Scientist: The target is a flavin oxidoreductase from Chloroflexota, possibly just one domain of it: MSKENFVTEYRKTMSSFATGVTVVTTLDGNNYIHGMTANSFTSVSLDPPTVLVCIGHTRNTMTHVNNTNEFAINILSDKQKHIADYFAKEQTSEDENLELNWSIKFGSPYIEGAIAFLKANVVKKYNYGDHAIVLGEVQGIDTQKGNPLLYYHSNYLFVPNSS

The starting minibinder is: EPEYRRLLRRFGELAKSRPSGRLSENDPDYKALFREFLAALKAAARAAGEPPGRVSFASFRIQKLLLEWKPGKDESAEEMGARILEELRRR

Here is the predicted structure of the unmutated complex.
């Protein structure tokens, strides 16, 4: 199997692990929000409460995390696929047609309608290959009613309506 | 006058009614008023033929301005309104 084919099979294999979808948010020094769609998120510890997210070295989000030592996780609802799509790519300009409202939780950017939110301070970063594992100790959390946006086999999926 | 200007005066009154003289992000009255304000800004953008999504992208910075505002000591509602309009022009 060629190296290129193995990477393709690696992505395919990993896509079999169904996940929720997050947007990792950070602020710059002018209070502009930077976001990155990620499903490489998990809990790490209860005591202290700790999460991790894996961030590519070349993503703008990595720069802002390094500068602030903070990040927030917005766990998206099933109504927020368009937000996930927007933040999946590096932004070169704001999409003026995007239906997105921001609010503030624990001093950090919250995507209105996200079903869960956590604010974290970076406690460790571990570089390996093309990503860093960023550990954050959770400083604030909040949850809302709603169904999650799901990701499985490289497709966004939704929990079926029970009505 | 535009609805968002009336709402700015309401923000000023709300802030003055609090011991700190400031708005608070956890205050339910602030949250409800900000939802009205954001809707009014979007309506004004639509009426002017401008995309309402610009308001969405500026909304966090607008909230930071409002939460830092101490009306009557630092800045009038008219001055805060001018700063908010400037944020709407920025990317």
């Amino acid at each position: 199997m060629s190296k290129e084919n193995f990477v393709t099979e690696y992505r395919k294999t990993m896509s079999s692990f169904a996940t929720g979808v997050t947007v990792v948010t950070t602020l710059d020094g002018n209070n502009y929000i930077h976001g990155m769609t990620a499903n490489s998120f998990t809990s790490v510890s209860l005591d202290p409460p700790t999460v991790l997210v894996c961030i590519g070295h070349t993503r703008n989000t990595m720069t802002h995390v390094n500068n602030t030592n903070e990040f927030a996780i917005n766990i998206l609802s099933d109504k927020q696929k368009h937000i996930a799509d927007y933040f999946a790519k590096e932004q070169t300009s704001e999409d003026e047609n995007l239906e997105l409202n921001w609010s503030i939780k624990f001093g950090s950017p919250y995507i209105e309608g996200a079903i869960a939110f956590l604010k974290a301070n970076v406690v460790k970063k571990y570089n390996y290959g093309d990503h860093a594992i960023v550990l954050g100790e959770v400083q604030g959390i909040d949850t809302q009613k709603g169904n999650p946006l799901l990701y499985y086999h490289s497709n966004y999926l939704f929990v079926p309506n029970s009505s | 006058e535009p609805e968002y200007r009336r709402l700015l005066r309401r923000f000023g009154e709300l802030a003055k009614s609090r011991p700190s003289g400031r708005l608070s992000e956890n205050d339910p009255d602030y949250k409800a008023l900000f939802r009205e304000f954001l809707a009014a800004l979007k309506a004004a953008a639509r009426a002017a033929g401008e995309p309402p999504g610009r308001v969405s992208f500026a909304s966090f910075r607008i909230q930071k301005l409002l939460l830092e505002w101490k009306p009557g000591k630092d800045e009038s509602a008219e001055e805060m309104g001018a700063r908010i309009l400037e944020e709407l022009r920025r990317r």

Colleague: All structures and outcomes here are computed, so designs are judged by prediction rather than measured affinity.

Scientist: What does Phe11Leu do? The binder's Phe11, in helix 1, has no steady contact with the target.

Colleague: The modelled interaction is essentially unchanged, so we keep the starting design. Leu11 also stays clear of the target, and binder Leu38 loses its packing on target Asn101 at no apparent cost.

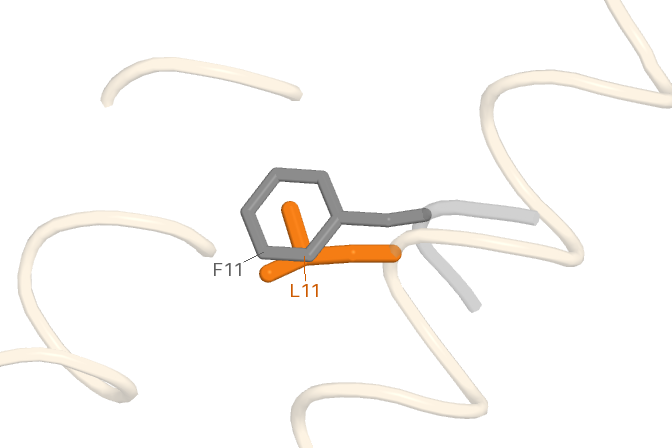
Phe11Leu, with the old side chain gray and the new one orange; target residues, blue in other close-ups, are too distant to draw. These views use one predicted model apiece and draw its polar contacts as dashes; the text goes by what most predictions agree on, which may be fewer bonds.

Scientist: And Ser56Lys? This helix 3 serine hydrogen-bonds to the backbone of target Leu100.

Colleague: The modelled interaction gets much weaker, with no reliable placement of the binder. A long lysine probably cannot fit where a small hydroxyl reaches the backbone.

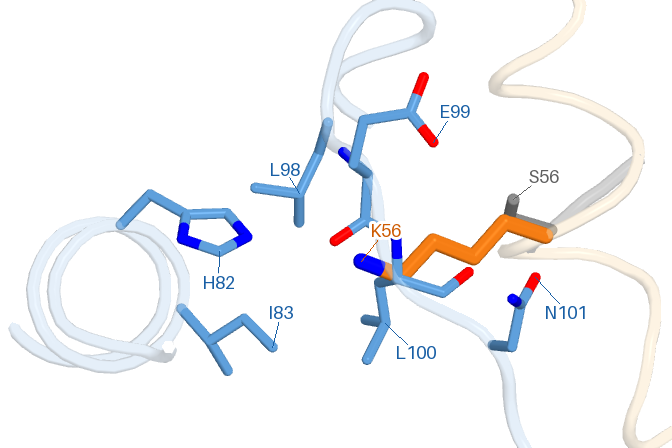
Ser56Lys, overlaid on the earlier pose, with target Leu98, Glu99, Leu100 and Asn101.

Scientist: Take Lys31Leu + Phe57Met. Lys31, in helix 2, has no steady target contact, while Phe57, in helix 3, packs against the target's Tyr86, Glu94, Asp95 and Leu98.

Colleague: That design is inferior by the score, and its pose is uncertain. Losing the ring's packing might matter, but the two changes cannot be separated here.

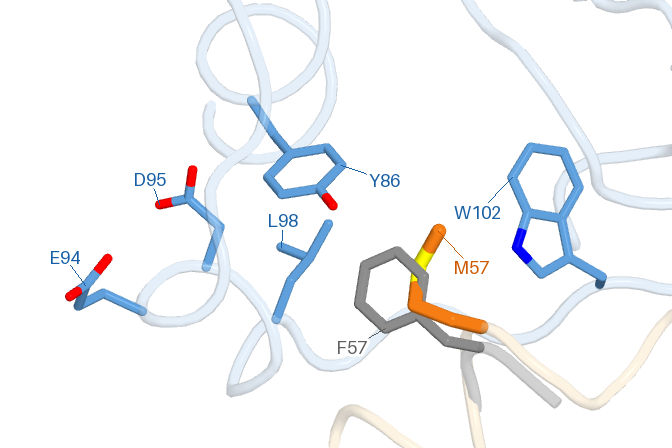
Phe57Met with target Tyr86, Glu94, Asp95, Leu98 and Trp102.

Scientist: What about Lys31Leu + Leu38Val? Leu38, also in helix 2, rests on target Asn101.

Colleague: It scores about level, and the starting design stays. Leu31 makes no steady contact, the shorter Val38 only grazes Asn101, and binder Arg35 gains a salt bridge to target Glu112. The Asn101 packing again looks dispensable.

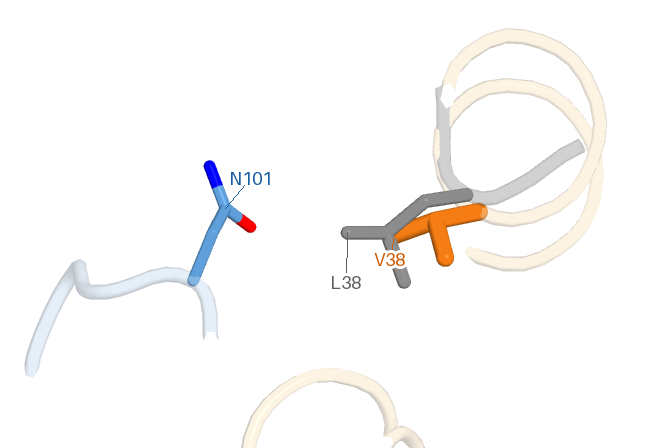
Leu38Val beside target Asn101.

Scientist: How does Arg91Ile fare? The binder's terminal arginine hydrogen-bonds through its backbone to target Tyr32.

Colleague: The modelled interaction gets weaker, and the pose becomes doubtful. Isoleucine has the same backbone groups, so that bond alone doesn't explain it. A charged, flexible side chain may suit this chain end better.

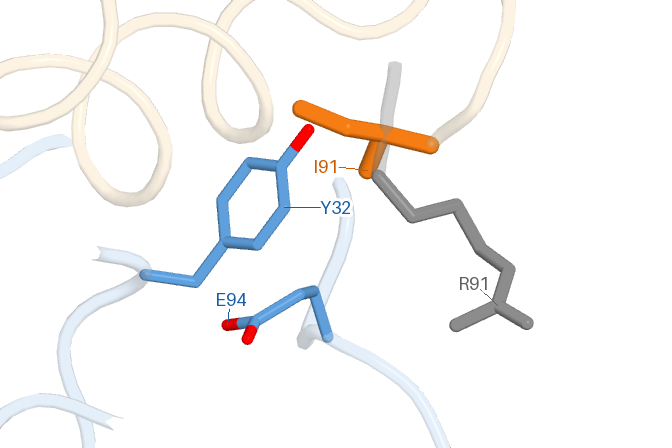
Arg91Ile with target Tyr32 and Glu94.

Scientist: Consider Phe57Gly + Arg61Lys. Phe57 has the packing around target Tyr86 and Leu98, and Arg61, a helical turn along, lies against target Asn31 and Tyr32.

Colleague: By the score it is far inferior, with no dependable pose. Glycine removes a side chain and can loosen a helix, while lysine lacks arginine's flat guanidinium group. Either could be responsible.

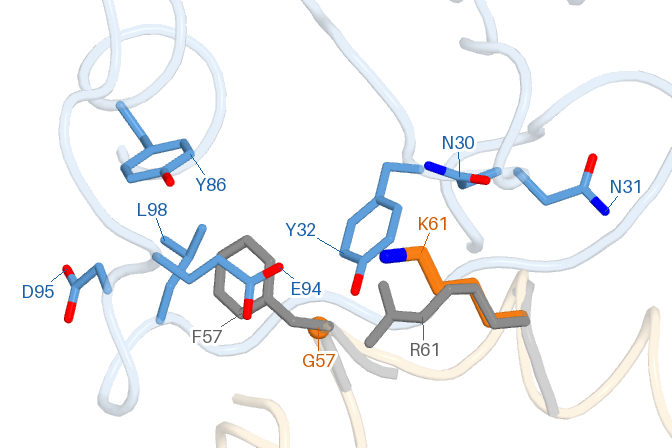
Phe57Gly + Arg61Lys, overlaid on the earlier pose, with target Asn31, Tyr32, Tyr86 and Leu98.

Scientist: And Glu25Ser? This binder loop residue packs on target Ile104 and hydrogen-bonds to the backbone of target Phe106.

Colleague: The modelled interaction weakens greatly, and the binder has no clear placement. Serine is probably too short to provide both glutamate's packing and its hydrogen bond.

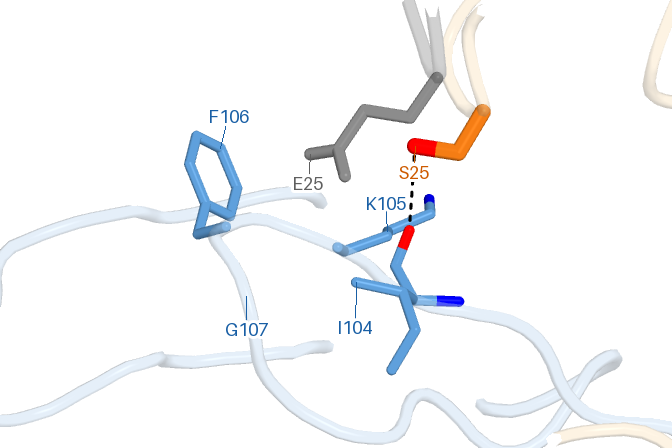
Glu25Ser with target Ile104, Lys105, Phe106 and Gly107.

Scientist: What comes of Phe34Leu + Phe57Met? Phe34, in helix 2, just brushes target Trp102, and Phe57 sits against target Tyr86, Glu94, Asp95 and Leu98.

Colleague: The modelled interaction gets stronger, and this becomes the working design. Leu34 has no steady target contact, Met57 lightly touches target Ile33 and Trp102, and binder Leu38 leaves target Asn101. These sparse contacts don't explain the gain. Phe57Met was unfavorable alongside Lys31Leu, so its effect may depend on its partner, and neither change earns the credit alone.

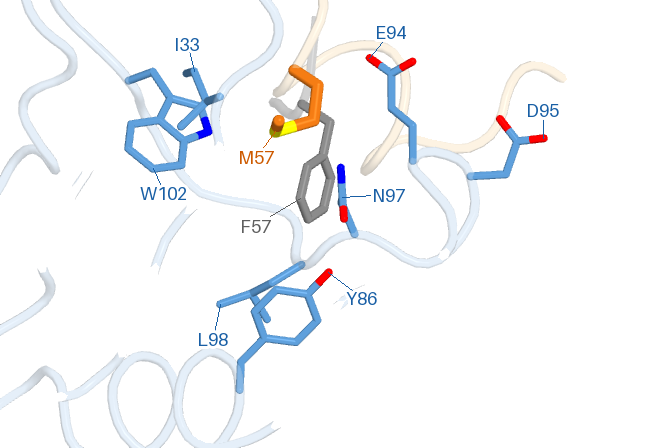
Phe57Met with target Ile33, Tyr86, Leu98 and Trp102.

Scientist: From there, what does Met57Leu do to that light contact with target Ile33 and Trp102?

Colleague: The result is inferior by the score. Leu57 packs on target Glu96 instead. Methionine's flexible, unbranched chain may fit toward those hydrophobic residues more easily than branched leucine.

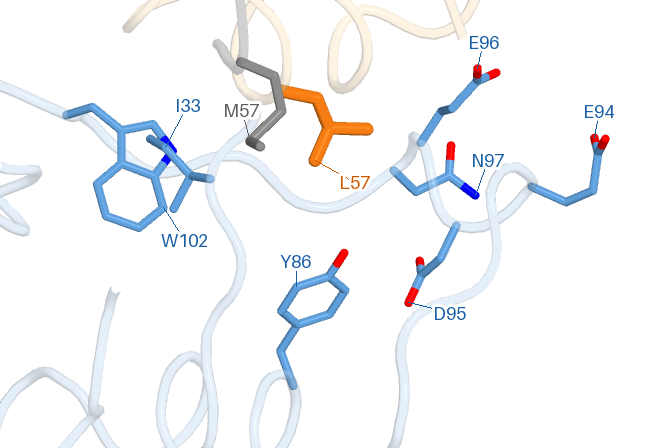
Met57Leu with target Ile33, Glu96 and Trp102.

Scientist: How about Phe60Glu? This helix 3 ring packs against the target's Leu27, Ile33, Ile104, Ser108 and Pro109.

Colleague: That makes the modelled interaction much weaker and leaves the pose unresolved. The patch is mostly hydrophobic, so burying a carboxylate there in place of a ring is probably costly.

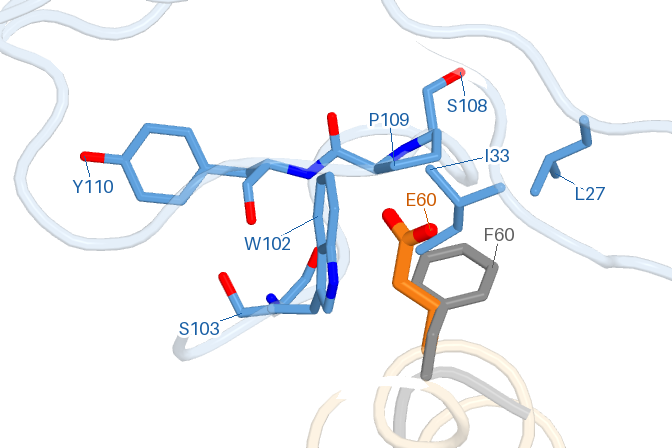
Phe60Glu, overlaid on the earlier pose, with target Leu27, Ile33, Trp102, Ser108 and Pro109.

Scientist: And Gly81Asn? Gly81, in the binder's helix 4, makes no steady target contact.

Colleague: It is superior by the score and joins Leu34 and Met57 in the working design. Asn81 has no steady contact either, so the interface offers no explanation. Replacing a flexible glycine might steady the helix.

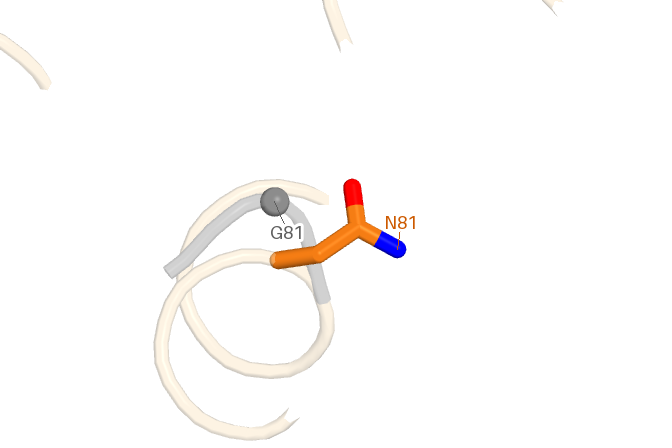
Gly81Asn, with no target residue near enough to draw.

Scientist: What happens with Arg61Phe + Arg90Tyr? Arg61 packs on target Asn31 and Tyr32, and Arg90, in the binder's tail, skims target Asn30 and Tyr32.

Colleague: The modelled interaction gets far weaker. Phe61 keeps only Asn31, Tyr90 has no steady contact, and binder Lys64 loses target Asn31. New contacts, a salt bridge from binder Arg46 to target Glu99 and packing of binder Pro51 on target Glu96, don't compensate. Losing Tyr32 may contribute, though either change could be at fault.

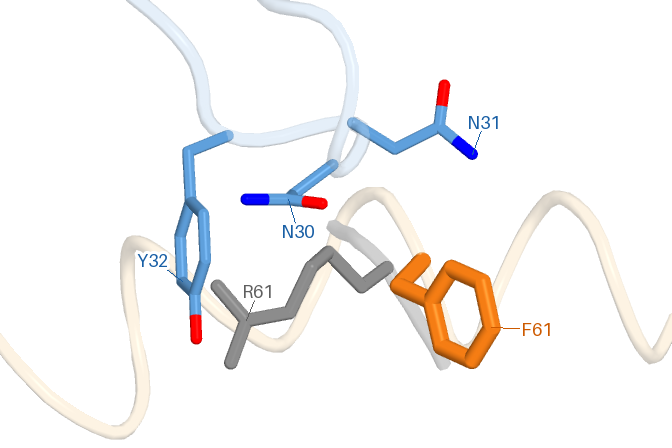
Arg61Phe with target Asn30, Asn31 and Tyr32.

Scientist: Take Pro52Asn + Arg61Ile. Pro52, early in helix 3, rests on target Glu99, and Arg61 spans target Asn31 and Tyr32.

Colleague: This design is far inferior by the score. Asn52 packs on target Leu98, Ile61 retains only Asn31, and binder Phe60 loses target Ser108. Binder Arg91 gains packing on Tyr32 and a hydrogen bond to the backbone of target Asn30. Isoleucine may lack arginine's reach, but the lost proline could matter too.

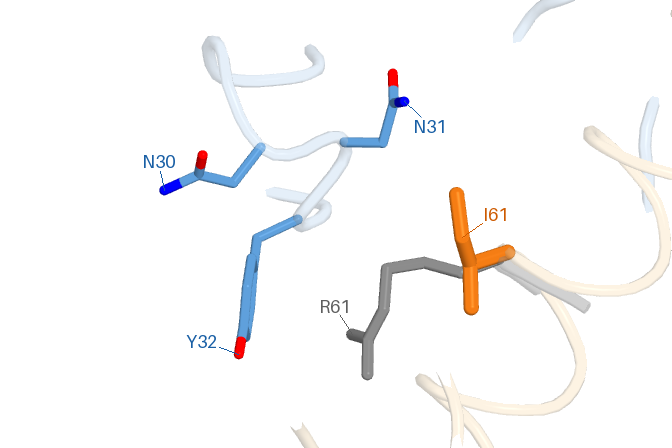
Arg61Ile with target Asn30, Asn31 and Tyr32.

Scientist: And Lys64Gln + Arg90Ile? Lys64, in helix 3, lies against target Asn31 and Ile104, while Arg90 grazes target Asn30 and Tyr32.

Colleague: There is a large weakening of the modelled interaction, and no trustworthy pose. Glutamine may not reproduce the packing of lysine's long carbon chain, although the pair also removes two positive charges.

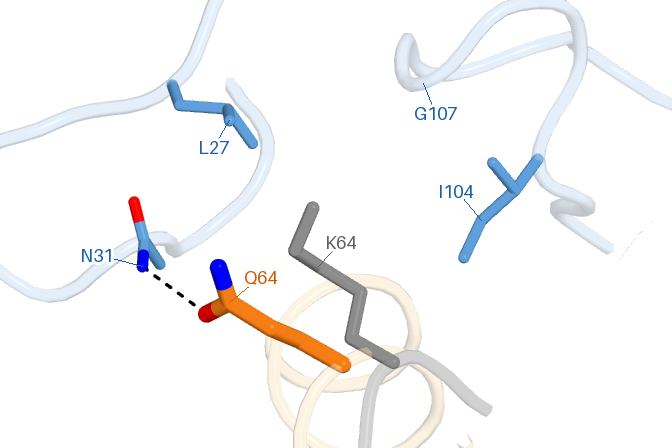
Lys64Gln with target Leu27, Asn31, Ile104 and Gly107.

Scientist: What about Arg54Gln + Arg61Ile? Arg54, in helix 3, only brushes target Asn97 in the working design, and Arg61 packs on target Asn31 and Tyr32.

Colleague: Again the modelled interaction is much weaker. Gln54 keeps the faint contact, whereas Ile61 hardly reaches Asn31 and loses Tyr32. Every design replacing Arg61 has fared badly, which implicates it, though always alongside another change.

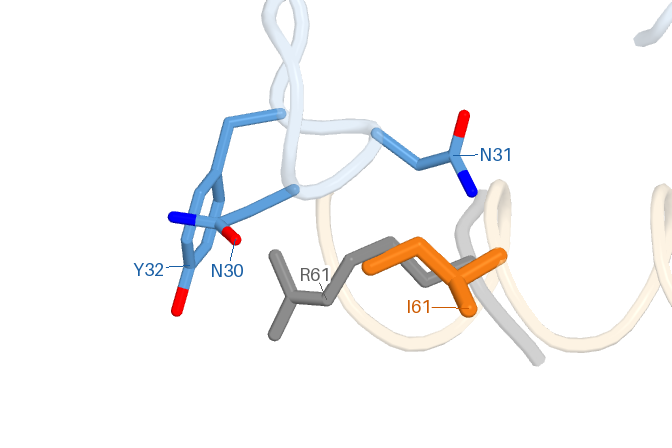
Arg61Ile beside target Asn30, Asn31 and Tyr32.

Scientist: How does Phe60Met fare? The ring now contacts the target's Leu27, Ile33, Trp102, Ser103, Ile104, Ser108 and Pro109.

Colleague: It is greatly inferior by the score, and the binder's placement is uncertain. Hydrophobicity alone seems insufficient, and the patch probably needs a broad, rigid ring.

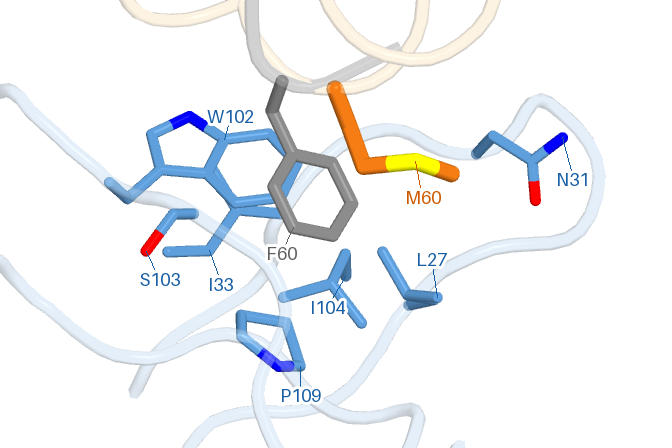
Phe60Met with target Leu27, Ile33, Trp102, Ile104 and Pro109.

Scientist: And Phe60Tyr + Arg90Gln? Phe60 covers that same patch, and Arg90 lightly touches target Asn30 and Tyr32.

Colleague: The modelled interaction gets far weaker. Tyr60 hydrogen-bonds to the backbone of target Gly107 and keeps most of the packing, but loses Trp102 and Ser103. Gln90 has no steady contact. The hydroxyl may shift the ring from its best position, though this pair doesn't isolate it.

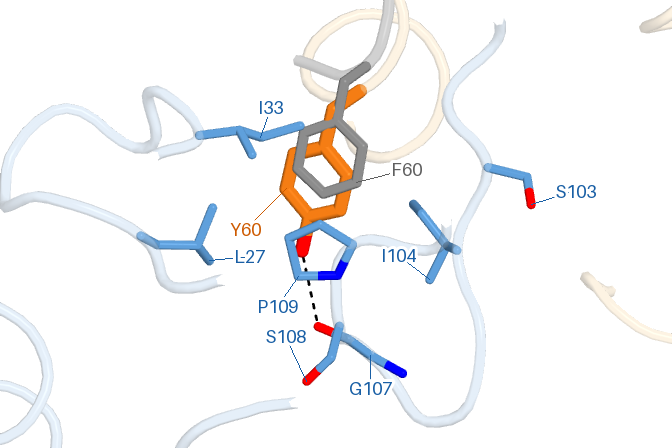
Phe60Tyr with target Leu27, Ile33, Ile104, Gly107 and Pro109.

Scientist: What does Pro52Arg + Arg90Ser do? Pro52 packs on target Glu99, and Arg90 has its faint contacts with target Asn30 and Tyr32.

Colleague: The score hardly moves, so the working design stands. Arg52 packs on Glu99 and forms a salt bridge with it, while Ser90 grazes Tyr32. Binder Ser56 gains packing on Glu99 and a hydrogen bond to the backbone of target Leu98. Unless gains and losses cancel, neither Pro52 nor Arg90 is essential, which points toward positions 61, 64 and 60 in the earlier pairs.

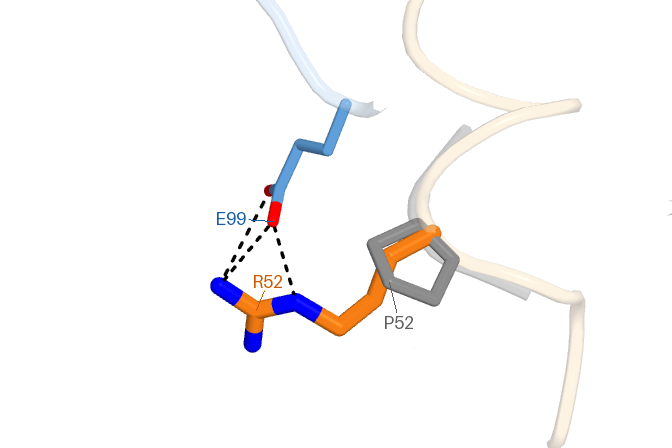
Pro52Arg with target Glu99.

Scientist: Which design is best overall?

Colleague: The one carrying Phe34Leu + Phe57Met + Gly81Asn, which is far superior to the start by the score and has a confidently predicted interface: EPEYRRLLRRFGELAKSRPSGRLSENDPDYKALLREFLAALKAAARAAGEPPGRVSMASFRIQKLLLEWKPGKDESAEEMNARILEELRRR

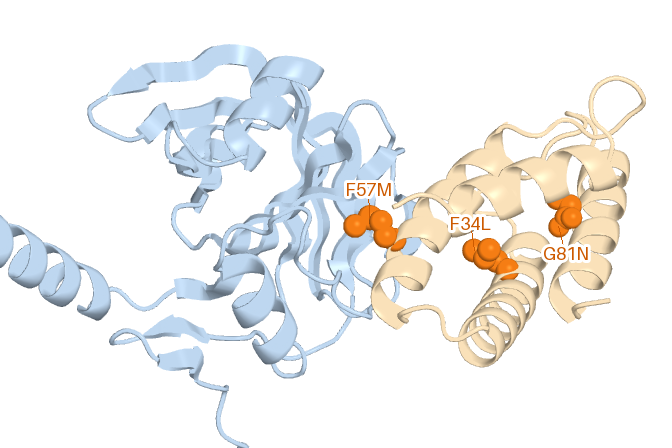
The final complex, with the target pale blue, the binder pale orange and side chains that differ from the start as orange spheres.

Scientist: So what does this target want from a binder?

Colleague: The predictions favor an interface carried by binder helix 3, with phenylalanine at 60 on the hydrophobic patch around target Leu27, Ile33, Trp102, Ile104 and Pro109. They favor a small serine at 56 and a long glutamate at 25, hydrogen-bonding to the backbones of target Leu100 and Phe106 respectively. Paired changes suggest keeping long, basic side chains nearby: Arg61 on target Asn31 and Tyr32, and Lys64 on target Asn31 and Ile104.

With Leu34 present, flexible methionine is preferred to leucine at 57, and in the final model it packs on target Tyr32, Ile33 and Asn97. Asparagine is preferred to glycine at 81, away from the target. Binder Gln63 and Leu67 also pack on target Ile104, and binder Lys42 forms a salt bridge with target Glu99, but these positions remain untested.

The predictions argue against a long, charged side chain at 56, a short one at 25, isoleucine at 91, and any of the tried replacements at 60 or 61. An extra hydrogen bond or salt bridge is no guarantee of a stronger modelled interaction, especially when it costs existing packing.